# Nanobody side chains against a bacterial transferase

The nanobody covers a patch of strands and loops on its target, a bacterial transferase. Isoleucines on the strands offer a hydrophobic surface, while the loops around them carry lysines and acidic residues.

Target sequence: MIKKIIGYIGLRMCNILPTNGSMINLGQQRIRAFFGKLFLSECGKYVNIQKNTSFSHTCKLGDYSGIGAGSNLFGTVIIGKYVMMGRNCTIHTQNHEFSRTDIPMCQQGPRPAKPVIIKDDVWIGDNVTILPGVTIGNGTILGASAVVAKDVPDFAIVGGNPAKILKYRNEKN

Starting nanobody: QLQLVESGGGLVQAGGSMRLSCAASRNINNYLIGWHRQAPGKQRELVAKIIEDYAMYADSVKGRFTISRDNTKNTVYLQMNSLKVEDTAVYYCAAYSGTSTYDYWGQGTQVTVSS

Predicted structure:
Amino acid sequence: MIKKIIGYIGLRMCNILPTNGSMINLGQQRIRAFFGKLFLSECGKYVNIQKNTSFSHTCKLGDYSGIGAGSNLFGTVIIGKYVMMGRNCTIHTQNHEFSRTDIPMCQQGPRPAKPVIIKDDVWIGDNVTILPGVTIGNGTILGASAVVAKDVPDFAIVGGNPAKILKYRNEKN
Amino acid sequence: QLQLVESGGGLVQAGGSMRLSCAASRNINNYLIGWHRQAPGKQRELVAKIIEDYAMYADSVKGRFTISRDNTKNTVYLQMNSLKVEDTAVYYCAAYSGTSTYDYWGQGTQVTVSS
């Protein structure tokens, strides 16, 4: 509990430091990783937690994975190994209830949360949105600005809004 | 190394029910567990997945199939009700943890639904 509070405060304080990979290197990636390990329920080695990121302590971040600058992960997001996440991504894990048409949606409350799972070796472009309960398969590419509303099979390249499979990495052109 | 063994498949009449089991060689509480199926001539498709208490289903099986787990037995179940001929496939159990390798797969169990 106190460890998570220290990690949270540390990550917030690290927002005054340059982005990871900047020409000005004050060790910010290691510092962010240190506080990330205190805050997160599971945090791997060599992580790239970037500037101005927001995520729940229930998130998991695997080895050699990152959370792109300006990204917001709402609720439980489980990130595997070797995940490259672009800038300003948004991940949702909870929808509002909407099934009744006889009362306003704002009076129907939230639906149960459904975690998002991002498996290994995934490349997520800038400004990607991922919706609740989605699993992103191993070896996939999510094109910039995609809105991913359904599970993405292993090795798929998806793009668009809603995201559709454009091709597979393990296919010939 | 995790081993997965599926069981419970067989022949069943359309409209019937069947329960598949996926027994793991060790604790799988933190794994994403999925049931997949592959019909002849088709690509393998996800049918149901479970992580912790969250179960999620393909549209084609919602309301008919239920995934569950018994953590004391390291076993994940797929209860299949209102079976249709198009549910005929080899059903595979898969597990993902994110700590070691991509996915672990079982050998599969055949489910045949007759009209």

All structures and outcomes here are computed, so however plausible they look, none is a measurement. Numbering is sequential along each chain, not by an antibody scheme, and residues are the binder's unless marked as the target's. Each candidate is compared with the parent, the best design up to that point.

## CDR2 and CDR3 at the strands and nearby loops

Candidate 1 combines I51L and D103T. I51 rests against target I78 and I117, while D103 forms a salt bridge with target K119 and a hydrogen bond with target N138. It ranks far worse. No reliable pose emerges, so although losing the salt bridge is a plausible cause, neither change can be singled out.

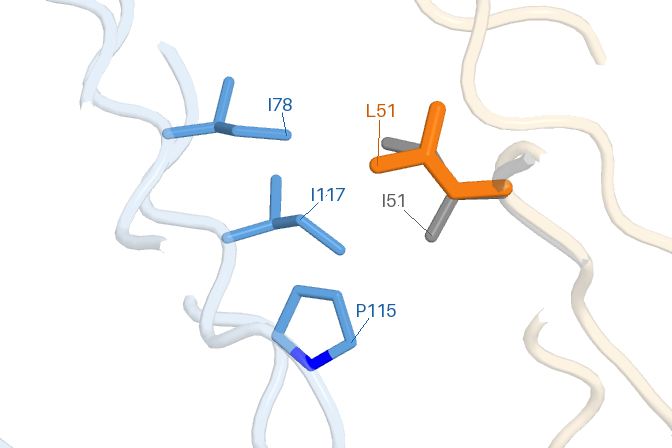
I51L laid onto the parent's pose near target I78, P115 and I117, with the old side chain gray, the new one orange and target residues blue. Only one of the repeated predictions is pictured each time, with dashes for its possible hydrogen bonds; a bond that most other predictions lack is treated as absent in the text.

Candidate 2 makes Y96R and S100A. Y96 lies against target I117, K119 and D120, hydrogen bonding to the last, and S100 grazes target K81. The pair ranks much worse, and its placement is uncertain. Arginine may be a poor substitute for a ring beside an isoleucine and a lysine.

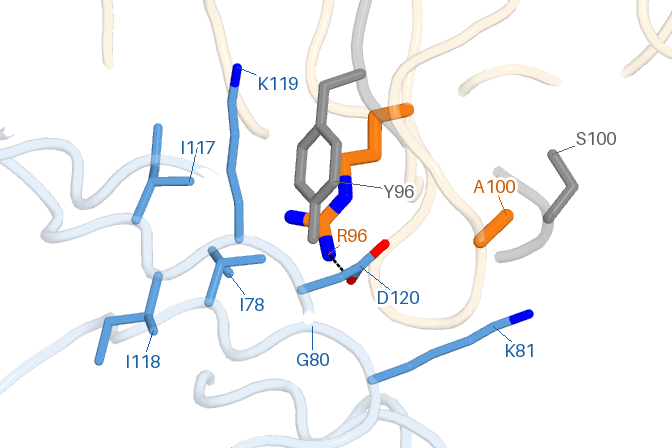
Y96R and S100A with target K81, I117, K119 and D120.

Candidate 3 tries Y96H at that same site, along with K49F. K49 pairs with target D151 and hydrogen bonds to target T135 and the backbone of target G133. The ranking is far worse. There is no dependable pose to inspect, but phenylalanine cannot make lysine's polar bonds, and histidine offers less surface than tyrosine.

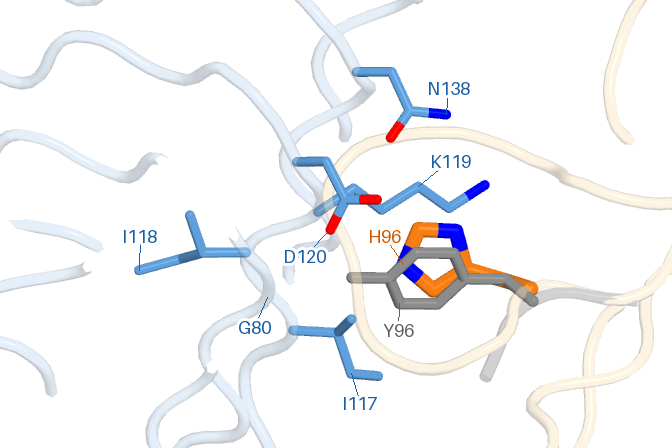
Y96H laid onto the parent's pose near target I117, K119 and D120.

Candidate 4 carries only D103Y, replacing the partner of target K119 and N138. This alone ranks far worse and leaves the binding mode unresolved. The small acidic side chain seems important, even though it sits near the like charge of target D154.

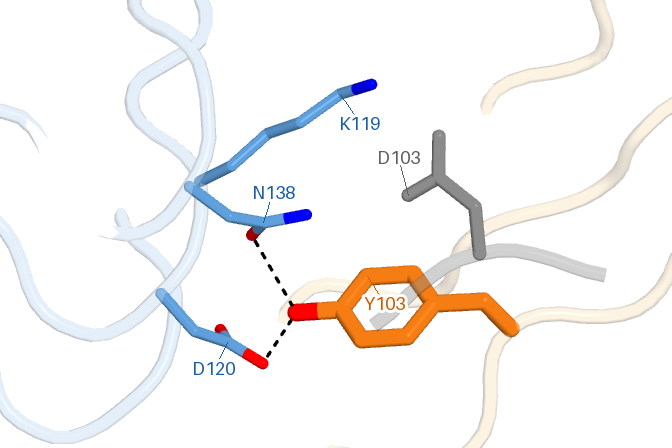
D103Y with target K119, D120 and N138.

Candidate 5 is Y96W, a change to the ring lying on target I117, K119 and D120. It ranks better and becomes the parent. Tryptophan keeps those contacts, including the hydrogen bond, and also reaches target I78 and G80. Nearby, Y102 gains hydrogen bonds to target D120 and D121. The larger ring probably covers more hydrophobic surface while still supplying a hydrogen bond donor.

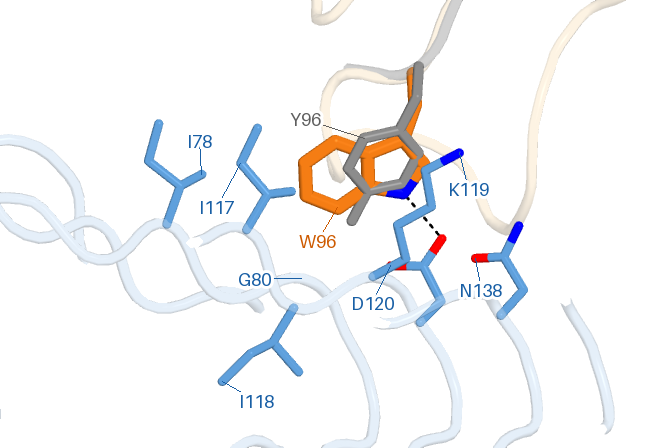
Y96W with target I78, G80, I117, K119 and D120.

## The edge around target E42, K60 and K81

Candidate 6 pairs G98Y with T99Q. G98 only brushes target K81 and D120, and T99 hydrogen bonds to target K81 through its own backbone. The result ranks better, so both changes carry forward. Y98 contacts target E42, K60 and L61 and hydrogen bonds to that glutamate, while Q99 keeps the backbone bond. Elsewhere, Y54 replaces M56 against target G133, and Y102 loses its bond to target D121. Filling the space beside the glycine may explain the gain, though that change is not tested alone.

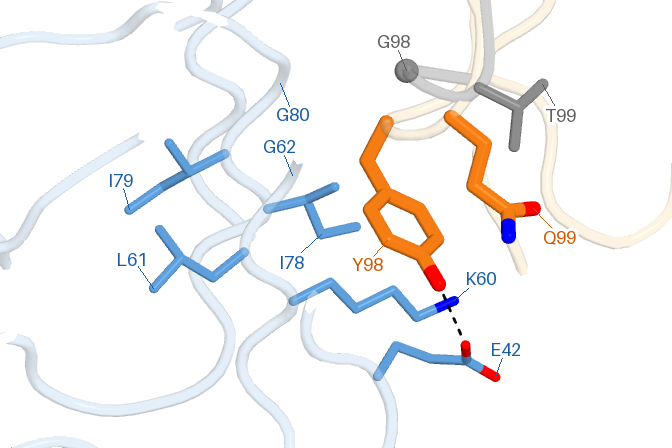
G98Y and T99Q with target E42, K60 and L61.

Candidate 7 makes I51Y and Y98V, altering the isoleucine on target I78 and I117 and the tyrosine on target E42, K60 and L61. Ranking better, it takes over as parent. Y51 keeps both isoleucine contacts, adds target P115 and hydrogen bonds to target K60. V98 still touches target E42 and K60, and the hydrogen bond to the glutamate now comes from Q99. The benefit could lie in the longer reach at 51, the rearrangement around 98, or both.

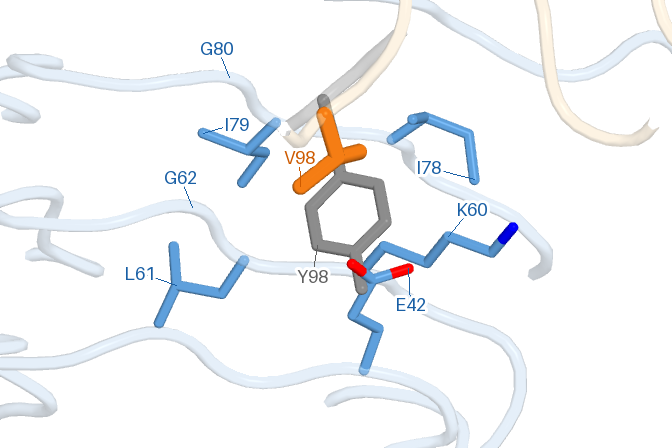
Y98V with target E42, K60 and L61.

Candidate 8 is Q99T. The glutamine touches and hydrogen bonds to target E42, and its backbone bonds to target K81. The ranking is about the same, and the parent stays. Threonine keeps only the backbone bond, suggesting that the glutamate contact adds little.

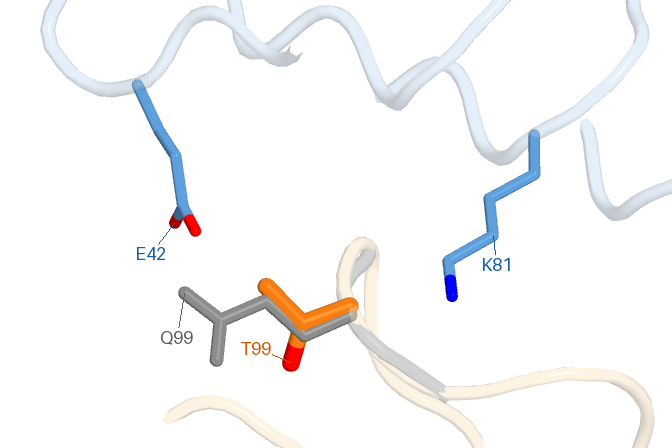
Q99T with target E42 and K81.

## CDR2 and the loops around target P115, G133 and D151

Candidate 9 combines K49F and T101K. K49 bonds to target G133, T135 and D151, and T101 hydrogen bonds to target K81. It ranks far worse. F49 touches target I117 but makes none of lysine's bonds, K101 hardly reaches its target neighbor, and the CDR3 backbone bonds shift. One hydrophobic contact probably cannot repay the polar losses at the two sites.

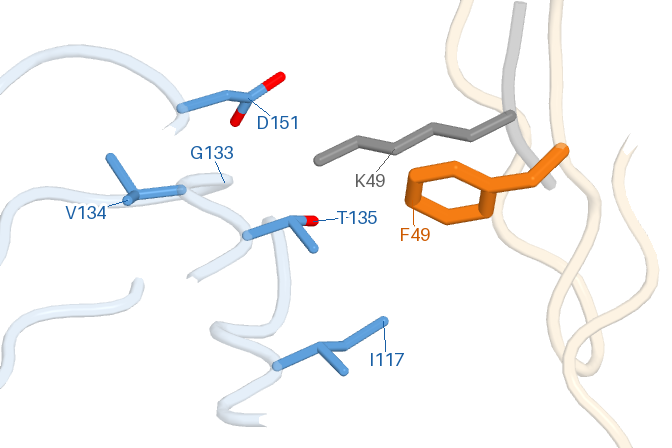
K49F with target I117, G133, T135 and D151.

Candidate 10 makes K49Y and D103T, replacing the salt bridge partners of target D151 and K119. This one also ranks much worse. Y49 merely leans on target T135, and T103 has little contact with target K119 or N138. Losing both charge pairs is the likely reason, though their shares cannot be separated.

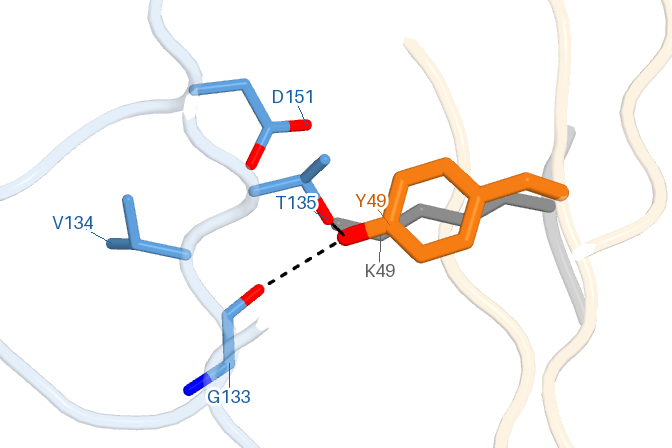
K49Y with target G133, T135 and D151.

Candidate 11, Y54F, takes the hydroxyl off a ring that sits against target K114, P115 and G133. It ranks level with the parent and is not kept. Phenylalanine holds all three contacts, so the hydroxyl appears dispensable.

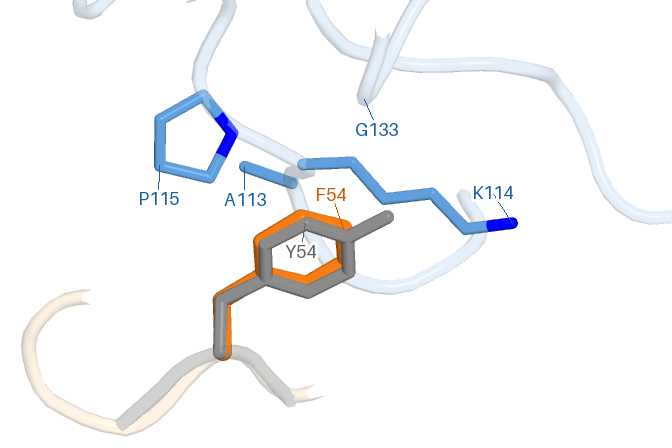
Y54F with target K114, P115 and G133.

Candidate 12 joins L32I, at a CDR1 contact with target I117, to K49E, at the lysine bonded to target G133, T135 and D151. Together they rank far worse. I32 keeps its contact. E49 still bonds to target T135 and finds a salt bridge with target K119, but lets go of target G133 and D151, and several CDR3 hydrogen bonds disappear. An acid near the target's aspartate is probably unfavorable despite the new pairing.

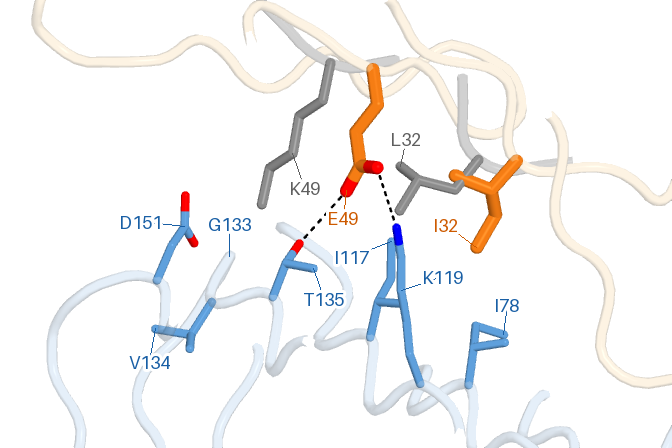
K49E and L32I with target I117, K119, T135 and D151.

Candidate 13 makes N30S and Y54K. N30, in CDR1, skims target K60, while Y54 covers target K114, P115 and G133. The ranking hardly moves, and the parent is retained. K54 touches only the proline, but M56 picks up the other two contacts, which may be why the ring can be spared.

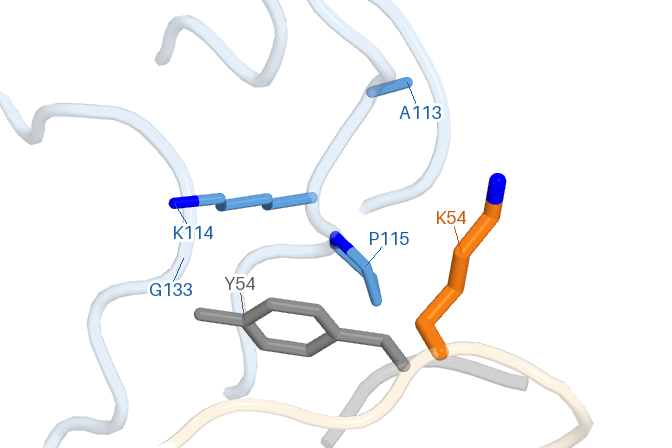
Y54K with target K114, P115 and G133.

Candidate 14 pairs K49R with Q99K, changing the lysine at target G133, T135 and D151 and the glutamine at target E42 and K81. It ranks about even, so neither change is adopted. R49 reproduces all of lysine's bonds, consistent with a need for a positively charged donor. K99 keeps the backbone bond and forms a salt bridge with target E42, with no evident benefit.

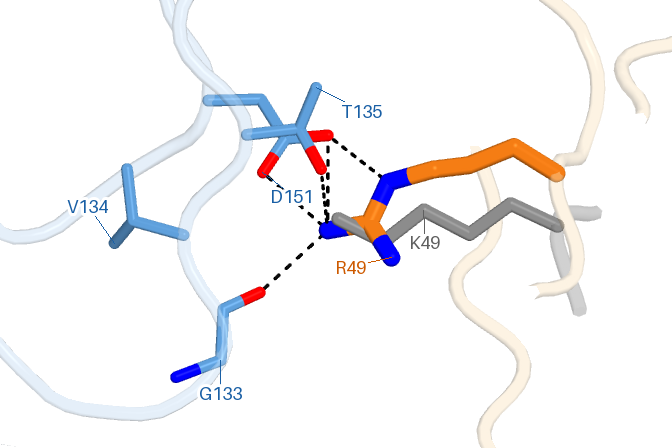
K49R with target G133, T135 and D151.

## CDR3 from target K81 to N138

Candidate 15 is Q99S, which shortens the side chain touching target E42. Its rank is essentially unchanged, and Q99 stays. Serine gives up the glutamate but keeps the backbone bond to target K81, which seems to be this position's more useful contact.

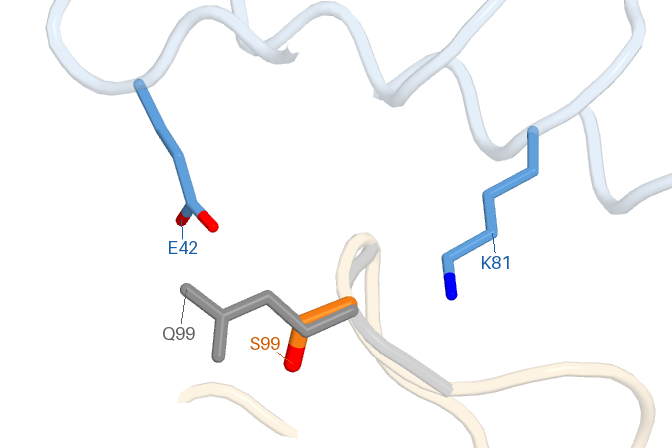
Q99S with target E42 and K81.

Candidate 16 combines S100W and D103T. S100 lies at the fringe of target K81 and D120, and D103 bonds to target K119 and N138. The combination ranks far worse. W100 makes as little contact as serine did. T103 retains the hydrogen bond to target N138 but loses the salt bridge, and Y102 no longer rests on target D120. The missing charge is the likelier cause, given the other changes at 103, although the tryptophan may contribute.

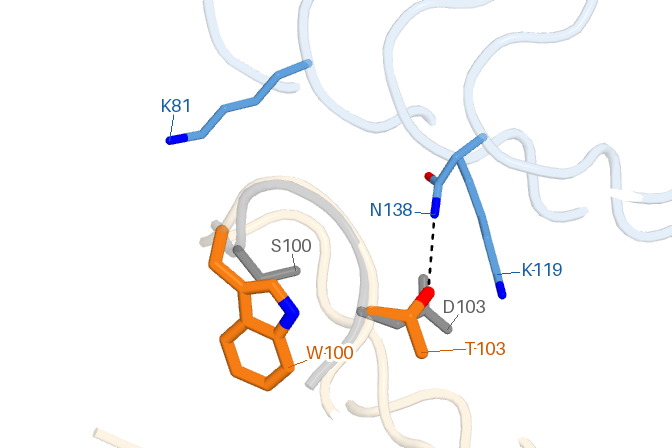
D103T and S100W with target K81, K119 and N138.

## The interface as a whole

The best design is candidate 7, which ranks far better than the start and carries I51Y, Y96W, G98V and T99Q.

Its sequence: QLQLVESGGGLVQAGGSMRLSCAASRNINNYLIGWHRQAPGKQRELVAKIYEDYAMYADSVKGRFTISRDNTKNTVYLQMNSLKVEDTAVYYCAAWSVQSTYDYWGQGTQVTVSS

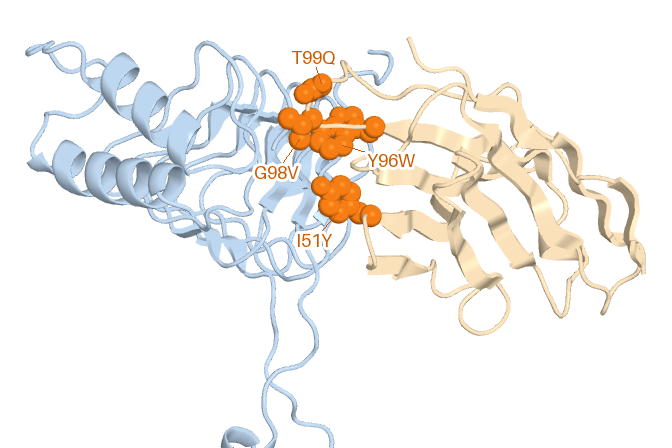
The final complex, with the target pale blue, the binder pale orange and side chains that differ from the start as orange spheres.

The predictions favor a hydrophobic center held by two charge pairs. L32, Y51 and W96 gather on target I117, and the two rings also cover target I78. Tryptophan at 96 is the one improvement shown in isolation, while tyrosine at 51 and a side chain at 98 that reaches target E42 and K60 are favored as parts of paired changes. For the charge pairs, the predictions prefer lysine or arginine at 49, facing target D151, and aspartate at 103, facing target K119. Positions 54 and 99 tolerate varied side chains.

For predicted binding, avoid aromatic or acidic residues at 49, neutral replacements at 103, and probably arginine or histidine at 96. Most of that evidence comes from paired changes, but every candidate containing one of these ranks far worse.